# Residue swaps in an antibody Fv against an ArpU family regulator

The target is an ArpU family transcriptional regulator from Paenibacillus.

Target sequence: MENARFKQVKKTLMDAAILKIAFDERSPDDDQRIQEFRSIAESVELAVCQLTSQEQTLINSRYFNNEAMDTTDPEVYRAMGISAASYYKIRLKAFEKLAEHLHLGVDQIDDT

Starting Fv, numbered sequentially along each chain: VH: QVQLQQSGPGLVKPSGTLSLTCAVSGASISRGYQWSWVRQSPGRGLEWIGGIFGNGFAFYSPSLKSRVTMSVDQPKNQFSLHLTSVTAADTAVYYCARLDKNSAYWGQGTLVTVSS VL: DIQLTQSPSSLSVSVGDRVTITCRASQAIGKKLAWYQQKPGKAPKLLLYAASNLASGVPSRFSGSGSGTDFTLTISSLQPEDFATYYCQHSGLLIFFGGGTKVEIK

In silico complex, binder last:
Amino acid sequence: MENARFKQVKKTLMDAAILKIAFDERSPDDDQRIQEFRSIAESVELAVCQLTSQEQTLINSRYFNNEAMDTTDPEVYRAMGISAASYYKIRLKAFEKLAEHLHLGVDQIDDT
Amino acid sequence: QVQLQQSGPGLVKPSGTLSLTCAVSGASISRGYQWSWVRQSPGRGLEWIGGIFGNGFAFYSPSLKSRVTMSVDQPKNQFSLHLTSVTAADTAVYYCARLDKNSAYWGQGTLVTVSS
Amino acid sequence: DIQLTQSPSSLSVSVGDRVTITCRASQAIGKKLAWYQQKPGKAPKLLLYAASNLASGVPSRFSGSGSGTDFTLTISSLQPEDFATYYCQHSGLLIFFGGGTKVEIK
């Protein structure tokens, strides 16, 4: 079952992908808020680069591209040429690593 | 305004490697679009070869993936196709393309002939 | 692998005719289907996307329908410039084209 930590990883990836795409073509100094969001997107990109090749393929194809919102899990594992069971196992391992590398916690006791 | 300009040799010897490059203008290749190669042999239909994203990850047609690689050169705003171990069956017009959900951009096409 | 089967493979028709071309996918693809027109010596041109949406600059005599596995391209009244080959395309991470339908003058 997907837990809160993995839901947070998914959201973080999707948000970073949108930010990266939106800001790749802009000046680095356009806005201080843009600089902060770019730093977050770069941190996510670095964490993804530390994954295995299969994990990177999965994460980039499903979450980290312009058409991620229109992409489905079956579409990705079909394209990767692996079974659904293998796909979700790889995704779980990728999410565990990303949660660790990005310091995403299950128990963020009301840092409200 | 997006334009795709192809270059590369039109004649390849059997068992050699077909290599083509597509230069992109009017858009950055680093965006999260899929940049594709498509071919069309004489008298046959369109066949997608593969697609690559600006960060270098690629998907290839299942029928060709053992012989195909693609690459991106972000500084030059270009992407390339390499197809190895070619035979006469690989003789075709090759197109680079960006095939979005609601738009399509095509290169001019390159006839590549595989012949001794 | 998704296979797209177009029918017919060719049509012999006259200006003014209503033309219907079908595309059947080997498995359900929702509305992720596009139609292209290609004239000899030229790159394909996008006509319709998401099964039924006209691409920019495409005349309203072109229409599309379908969802799932069965899709149709219709030309309500064929014009001289519509003699061409038409392809359907599945727009996923892997891309597949139909075999084409050649529309020729009778």

All structures and changes in binding are computed, not measured.

## Heavy-chain G32N + F57L + N102Y

G32 hydrogen-bonds through its backbone to target N66, F57 rests against target N60 and S61, and N102 has no stable contact. Applied to the starting design, these swaps disfavor predicted binding. The mutant cannot be placed reliably on the target, so the cause stays open.

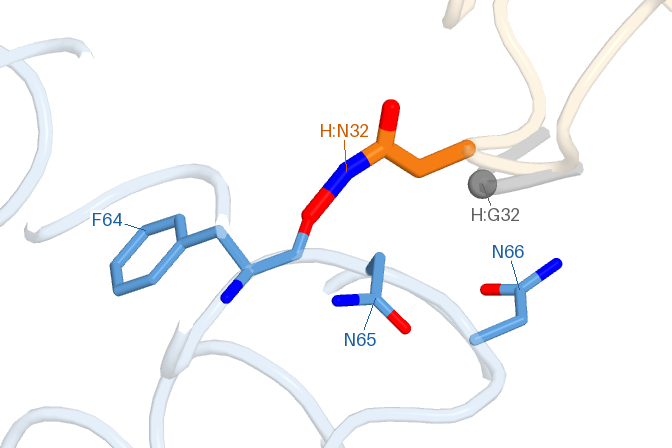
Heavy-chain G32N near target F64, N65 and N66, with the old side chain gray, the new orange and target residues blue. Each close-up shows one of several predicted models, with close polar atoms joined by dashes; the text follows the consensus of the predictions, so the two can differ.

## Heavy-chain G32A + light-chain G92P + L94Y

Heavy-chain G32 bonds to target N66, while light-chain G92 grazes target E75 and L94 meets target A79. The swaps greatly reduce predicted affinity relative to the start. No dependable pose emerges to separate their effects.

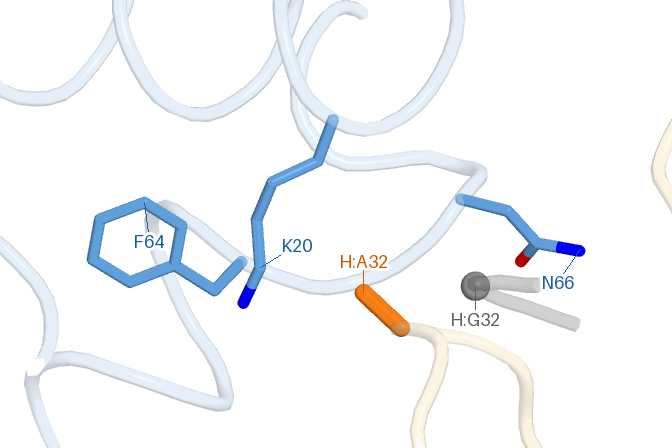
Heavy-chain G32A near target K20, F64 and N66.

## Heavy-chain F53I + light-chain L93H

F53 lies against target N65, and L93 against target V76 and A79. Compared with the start, this mutant shows a loss of predicted affinity. Its pose is uncertain, though polar histidine may suit that nonpolar patch poorly.

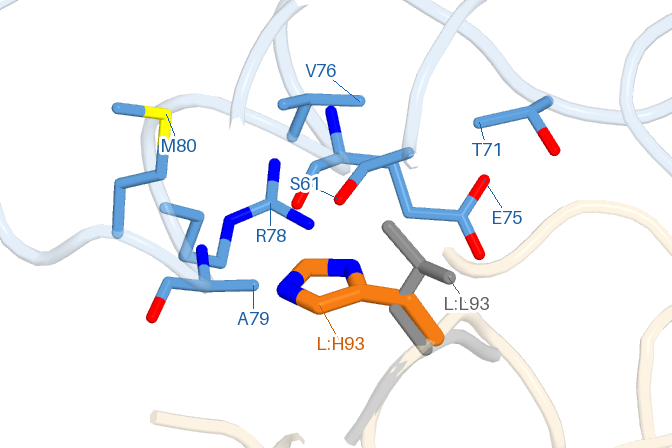
Light-chain L93H overlaid on the earlier pose, near target V76 and A79.

## Heavy-chain F59G + D100L

F59 covers target T57, S61 and A79, and D100 sits near the like-charged target E67. Built from the start, this mutant is predicted to be a much weaker binder. Its contacts are unresolved, but losing the ring plausibly outweighs any relief of charge repulsion.

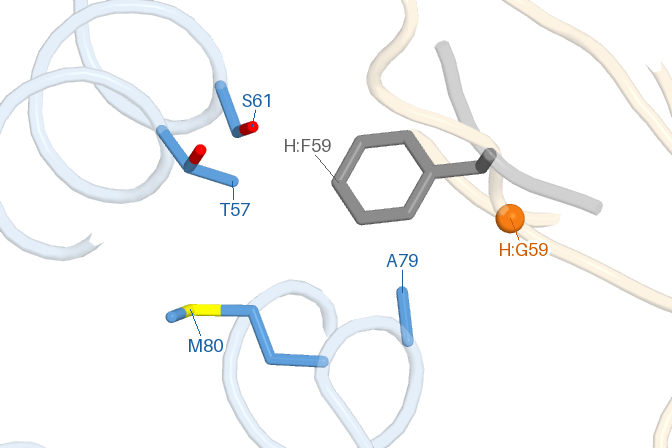
Heavy-chain F59G near target T57, S61, A79 and M80.

## Heavy-chain S28R + F57T + light-chain I95V

Heavy-chain F57 contacts target N60 and S61; the other two residues have no steady partner. Prediction against the start: better. This becomes the best design so far.

Heavy-chain T57 now meets target T57 and hydrogen-bonds to target N60, against which heavy-chain N55 also settles. Heavy-chain R28 brushes target D24, and light-chain V95 has no stable contact. A small hydroxyl side chain may suit this polar helix face, although no swap is tested alone.

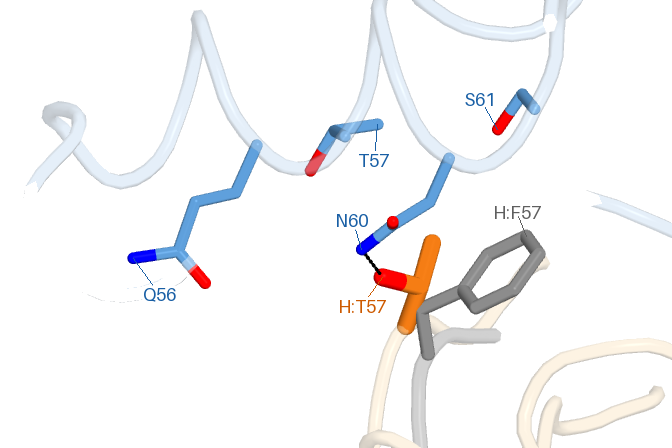
Heavy-chain F57T near target Q56, T57, N60 and S61.

## Heavy-chain S30Y + F53P + N55R

S30 skims target K20 and D24, F53 contacts target N65, and N55 hydrogen-bonds to target N60. Applied to the best design so far, the swaps disfavor predicted binding.

Y30 still only skims, P53 loses contact, and R55 reaches target F64 but approaches the positive target K20. The pose shifts, breaking hydrogen bonds from G32 to target N66 and from heavy-chain T57 to target N60. Repulsion and lost bonds probably both contribute.

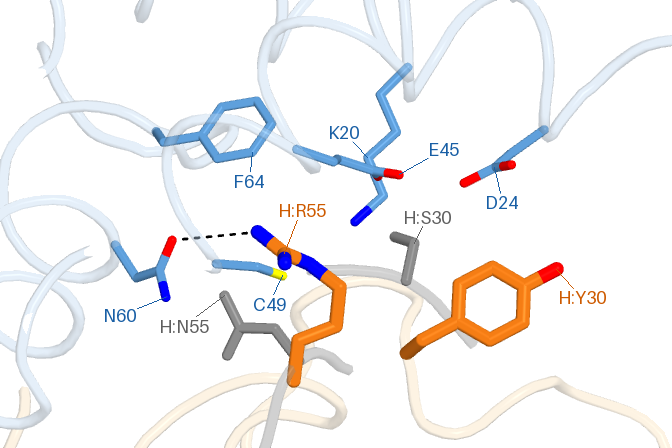
Heavy-chain N55R and S30Y near target K20, D24, N60 and F64.

## Heavy-chain R28D + F53W + light-chain L93D

Heavy-chain R28 brushes target D24, F53 meets target N65, and light-chain L93 sits on target V76 and A79. The swaps sharply reduce predicted affinity relative to the best design so far. No reliable pose results, but aspartate seems ill-suited both beside an acidic residue and on a nonpolar patch.

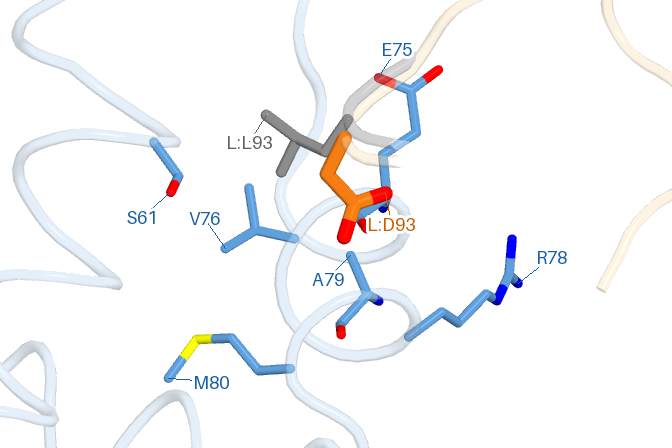
Light-chain L93D overlaid on the earlier pose, near target E75, V76 and A79.

## Heavy-chain G32T + light-chain L93T

G32 bonds to target N66, and L93 covers target V76 and A79. Compared with the best design so far, the mutant shows a large loss of predicted affinity. Its placement is too uncertain to explain why.

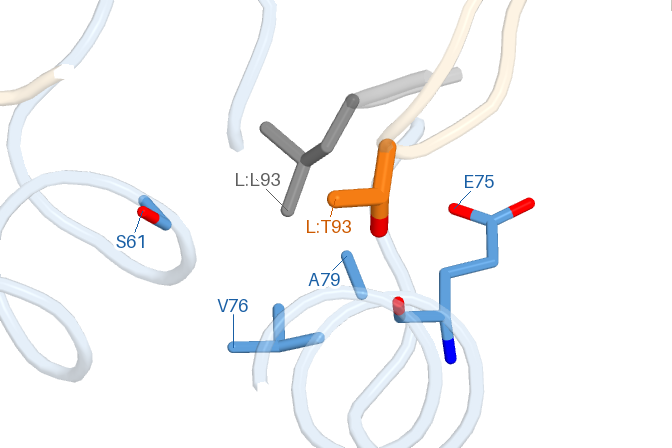
Light-chain L93T overlaid on the earlier pose, near target V76 and A79.

## Heavy-chain R28Q + F59I

R28 grazes target D24, while F59 spans target T57, S61, A79 and M80. Built from the best design so far, this mutant is the weaker binder in the prediction.

Q28 sits closer against target D24, but I59 only skims its patch and misses target M80. N55 also loses its packing against target N60. Isoleucine probably cannot fill the ring's space.

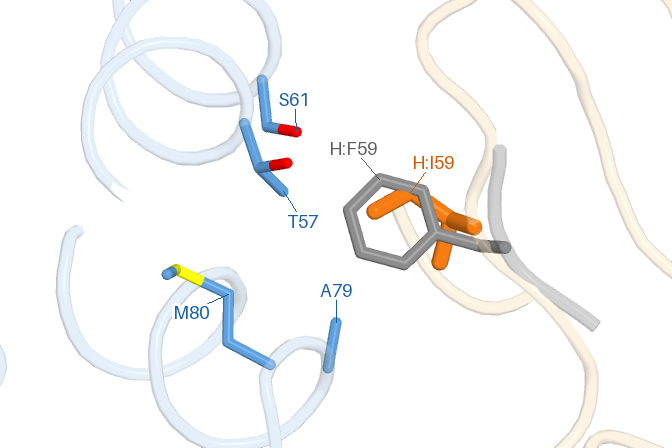
Heavy-chain F59I near target T57, S61, A79 and M80.

## Light-chain K32H + L93I

K32 forms a salt bridge with target E75 and a hydrogen bond to the backbone of target D70; L93 contacts target V76 and A79. Prediction against the best design so far: much worse. The pose is unresolved. Shorter, mostly neutral histidine likely forfeits the salt bridge, and isoleucine's different branching may also matter.

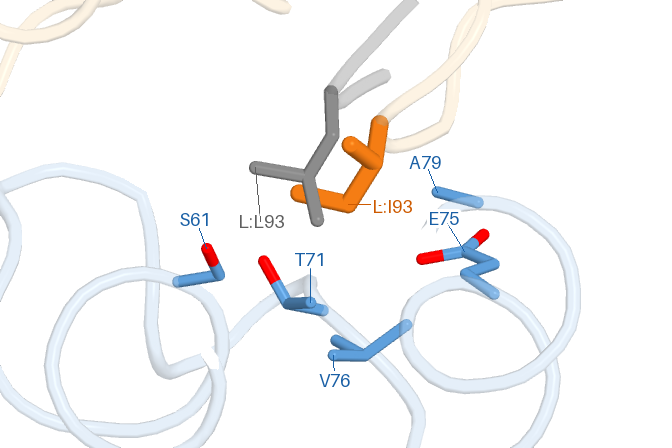
Light-chain L93I near target E75, V76 and A79.

## Heavy-chain F53Y + F59L

F53 touches target N65, and F59 covers target T57, S61, A79 and M80. Applied to the best design so far, the pair strongly disfavors predicted binding.

Y53 only grazes target S61 and N65. L59 keeps faint contact with target T57 and S61 and loses A79 and M80. As with isoleucine, the missing ring at heavy-chain 59 is the likely cost.

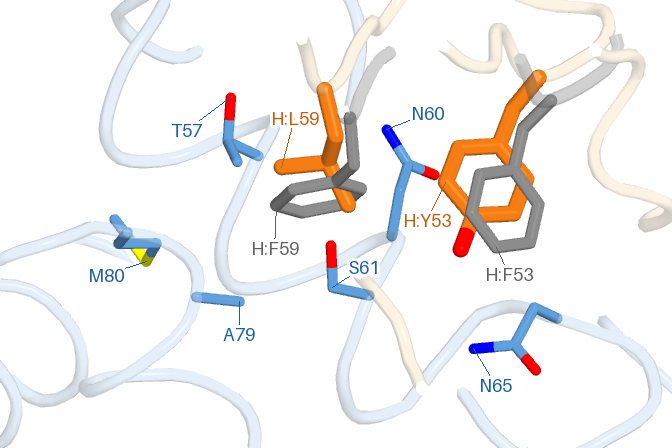
Heavy-chain F59L and F53Y near target T57, S61, N65, A79 and M80.

## Heavy-chain R31G + G32Y

R31 lightly touches target K20, and G32 bonds to target N66. The swaps are about neutral for predicted affinity, so the best design so far stands.

Y32 keeps the backbone-to-backbone bond, lies against target K20, I21, F64 and N65, and hydrogen-bonds to target E45. Y33 gains target I21, while G31 loses contact. There appears to be room for a ring, though the contacts do not explain why no gain follows.

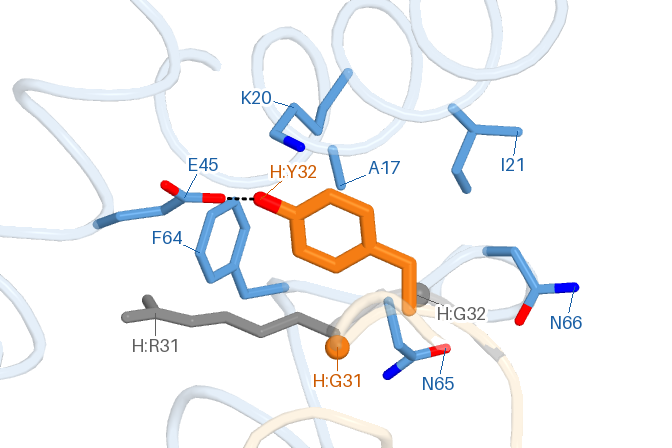
Heavy-chain G32Y and R31G near target K20, I21, E45, F64 and N66.

## Heavy-chain G32D + T57H

G32 bonds to target N66; heavy-chain T57 contacts target T57 and bonds to target N60. Compared with the best design so far, the mutant shows a loss of computed affinity.

H57 hydrogen-bonds to target T57 and N60. D32 touches target I21 and N66 but lacks the backbone bonds, and heavy-chain Y33, F53 and N55 lose packing. A looser hold on the target loop probably outweighs the added bond.

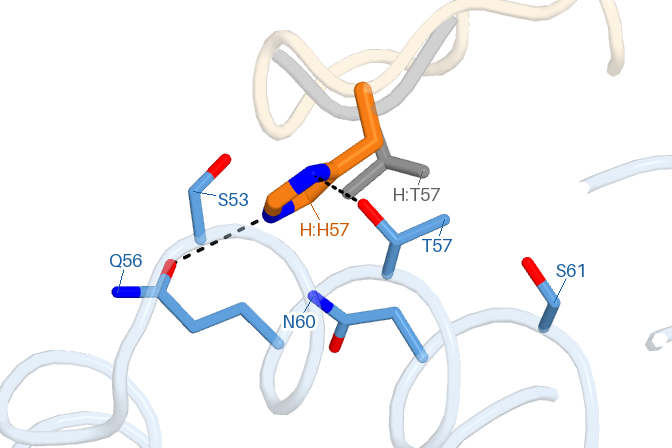
Heavy-chain T57H near target Q56, T57 and N60.

## Heavy-chain F59T + light-chain L93H

F59 covers target T57, S61, A79 and M80, and L93 meets target V76 and A79. Built from the best design so far, this mutant is predicted to bind far more weakly. It has no trustworthy pose, but making both side chains polar plausibly strips the hydrophobic cover from target A79.

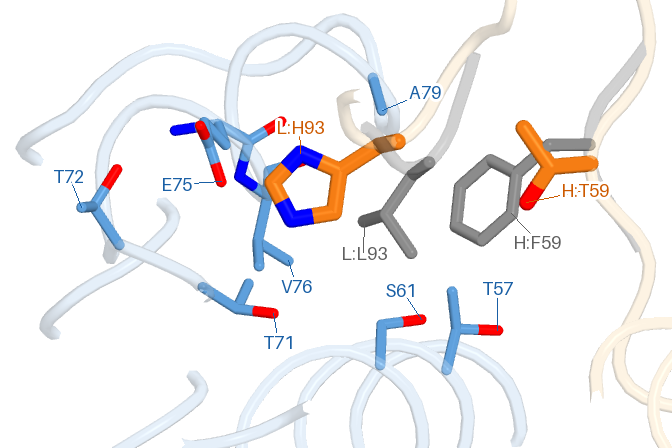
Light-chain L93H and heavy-chain F59T overlaid on the earlier pose, near target T57, S61, V76 and A79.

## Heavy-chain R28Y + Y33N

R28 brushes target D24, and Y33 rests on target N66. Prediction against the best design so far: roughly equivalent, and the swaps are not kept. Y28 remains marginal, while N33 replaces packing with a hydrogen bond to target N66, perhaps an even trade.

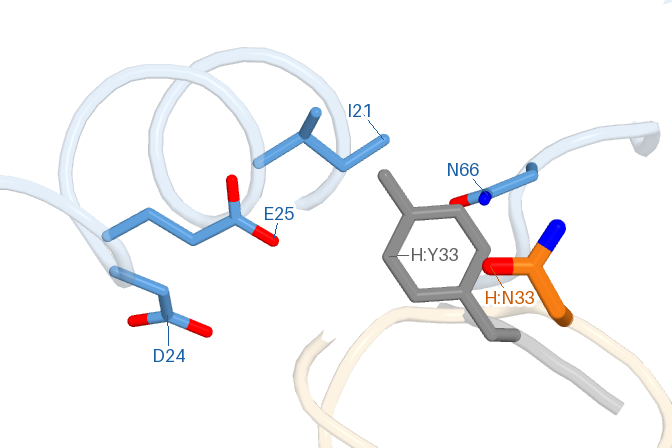
Heavy-chain Y33N near target I21, D24, E25 and N66.

## Heavy-chain G32P + Y33I

Both old residues engage target N66, G32 by backbone bonds and Y33 by packing. Applied to the best design so far, the pair favors predicted binding and is carried forward.

P32 retains the backbone-to-backbone bond while nestling against target A17, K20, I21, F64 and N65. I33 contacts target I21 and N66, though light-chain L94 leaves target A79. Added nonpolar packing likely helps, and proline may also stiffen CDR-H1.

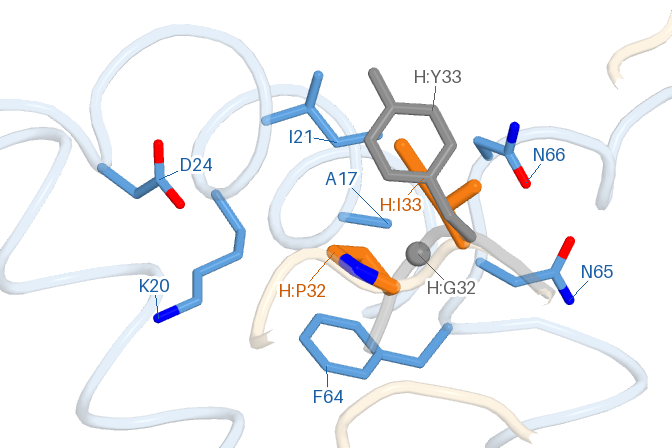
Heavy-chain G32P and Y33I near target A17, K20, I21, F64 and N66.

## Heavy-chain Q34R + F53Y

Q34 has no steady target partner, and F53 contacts target N65. The swaps enhance predicted affinity over the best design so far and are kept.

Y53 lies against both target S61 and N65, heavy-chain T57 adds packing against target N60, and light-chain L94 regains target A79. R34 makes no stable contact, so any effect is presumably indirect. Tyrosine may suit these polar neighbors, but it also appears in the losing F59L mutant, and neither swap is isolated.

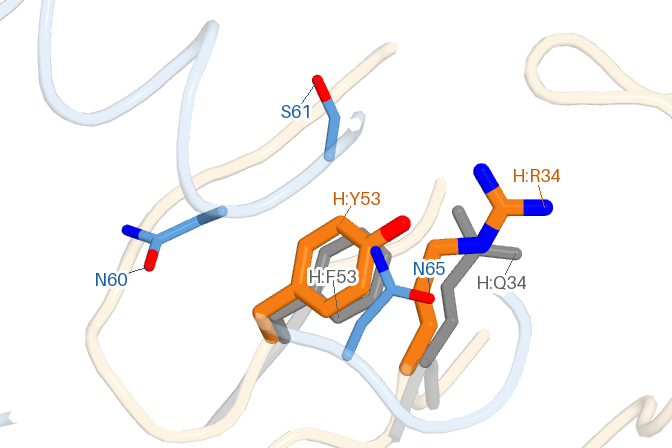
Heavy-chain F53Y and Q34R with target N60, S61 and N65.

## The resulting design

The best design overall carries heavy-chain S28R + G32P + Y33I + Q34R + F53Y + F57T and light-chain I95V. Its predicted binding is far better than the start's.

Final sequence: VH: QVQLQQSGPGLVKPSGTLSLTCAVSGARISRPIRWSWVRQSPGRGLEWIGGIYGNGTAFYSPSLKSRVTMSVDQPKNQFSLHLTSVTAADTAVYYCARLDKNSAYWGQGTLVTVSS VL: DIQLTQSPSSLSVSVGDRVTITCRASQAIGKKLAWYQQKPGKAPKLLLYAASNLASGVPSRFSGSGSGTDFTLTISSLQPEDFATYYCQHSGLLVFFGGGTKVEIK

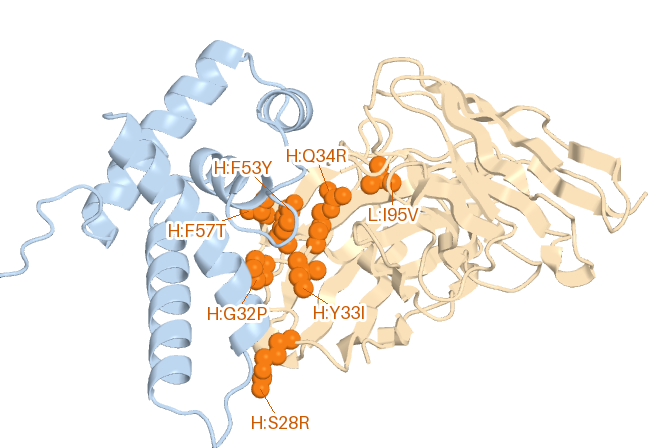
The final complex, with the target pale blue, the binder pale orange and side chains that differ from the start as orange spheres.

## What this target wants

The predictions favor hydrophobic cover around target V76, A79 and M80, from phenylalanine at heavy-chain 59 and leucines at light-chain 93 and 94. At heavy-chain 32 and 33, they favor proline and isoleucine together, packed against target I21 with the backbone bond to target N66 intact.

The polar surface pairs with polar groups. Heavy-chain N55 and T57 hydrogen-bond to target N60, and heavy-chain Y53 lies over target S61 and N65. Lysines at heavy-chain 101 and light-chain 32 form salt bridges with target D70 and E75, respectively.

The predictions argue against removing the ring at heavy-chain 59, replacing light-chain L93 or K32, breaking the bond to target N66, and putting positive charge at heavy-chain 55, near target K20. Every mutant combines swaps, so each single-position preference remains an inference.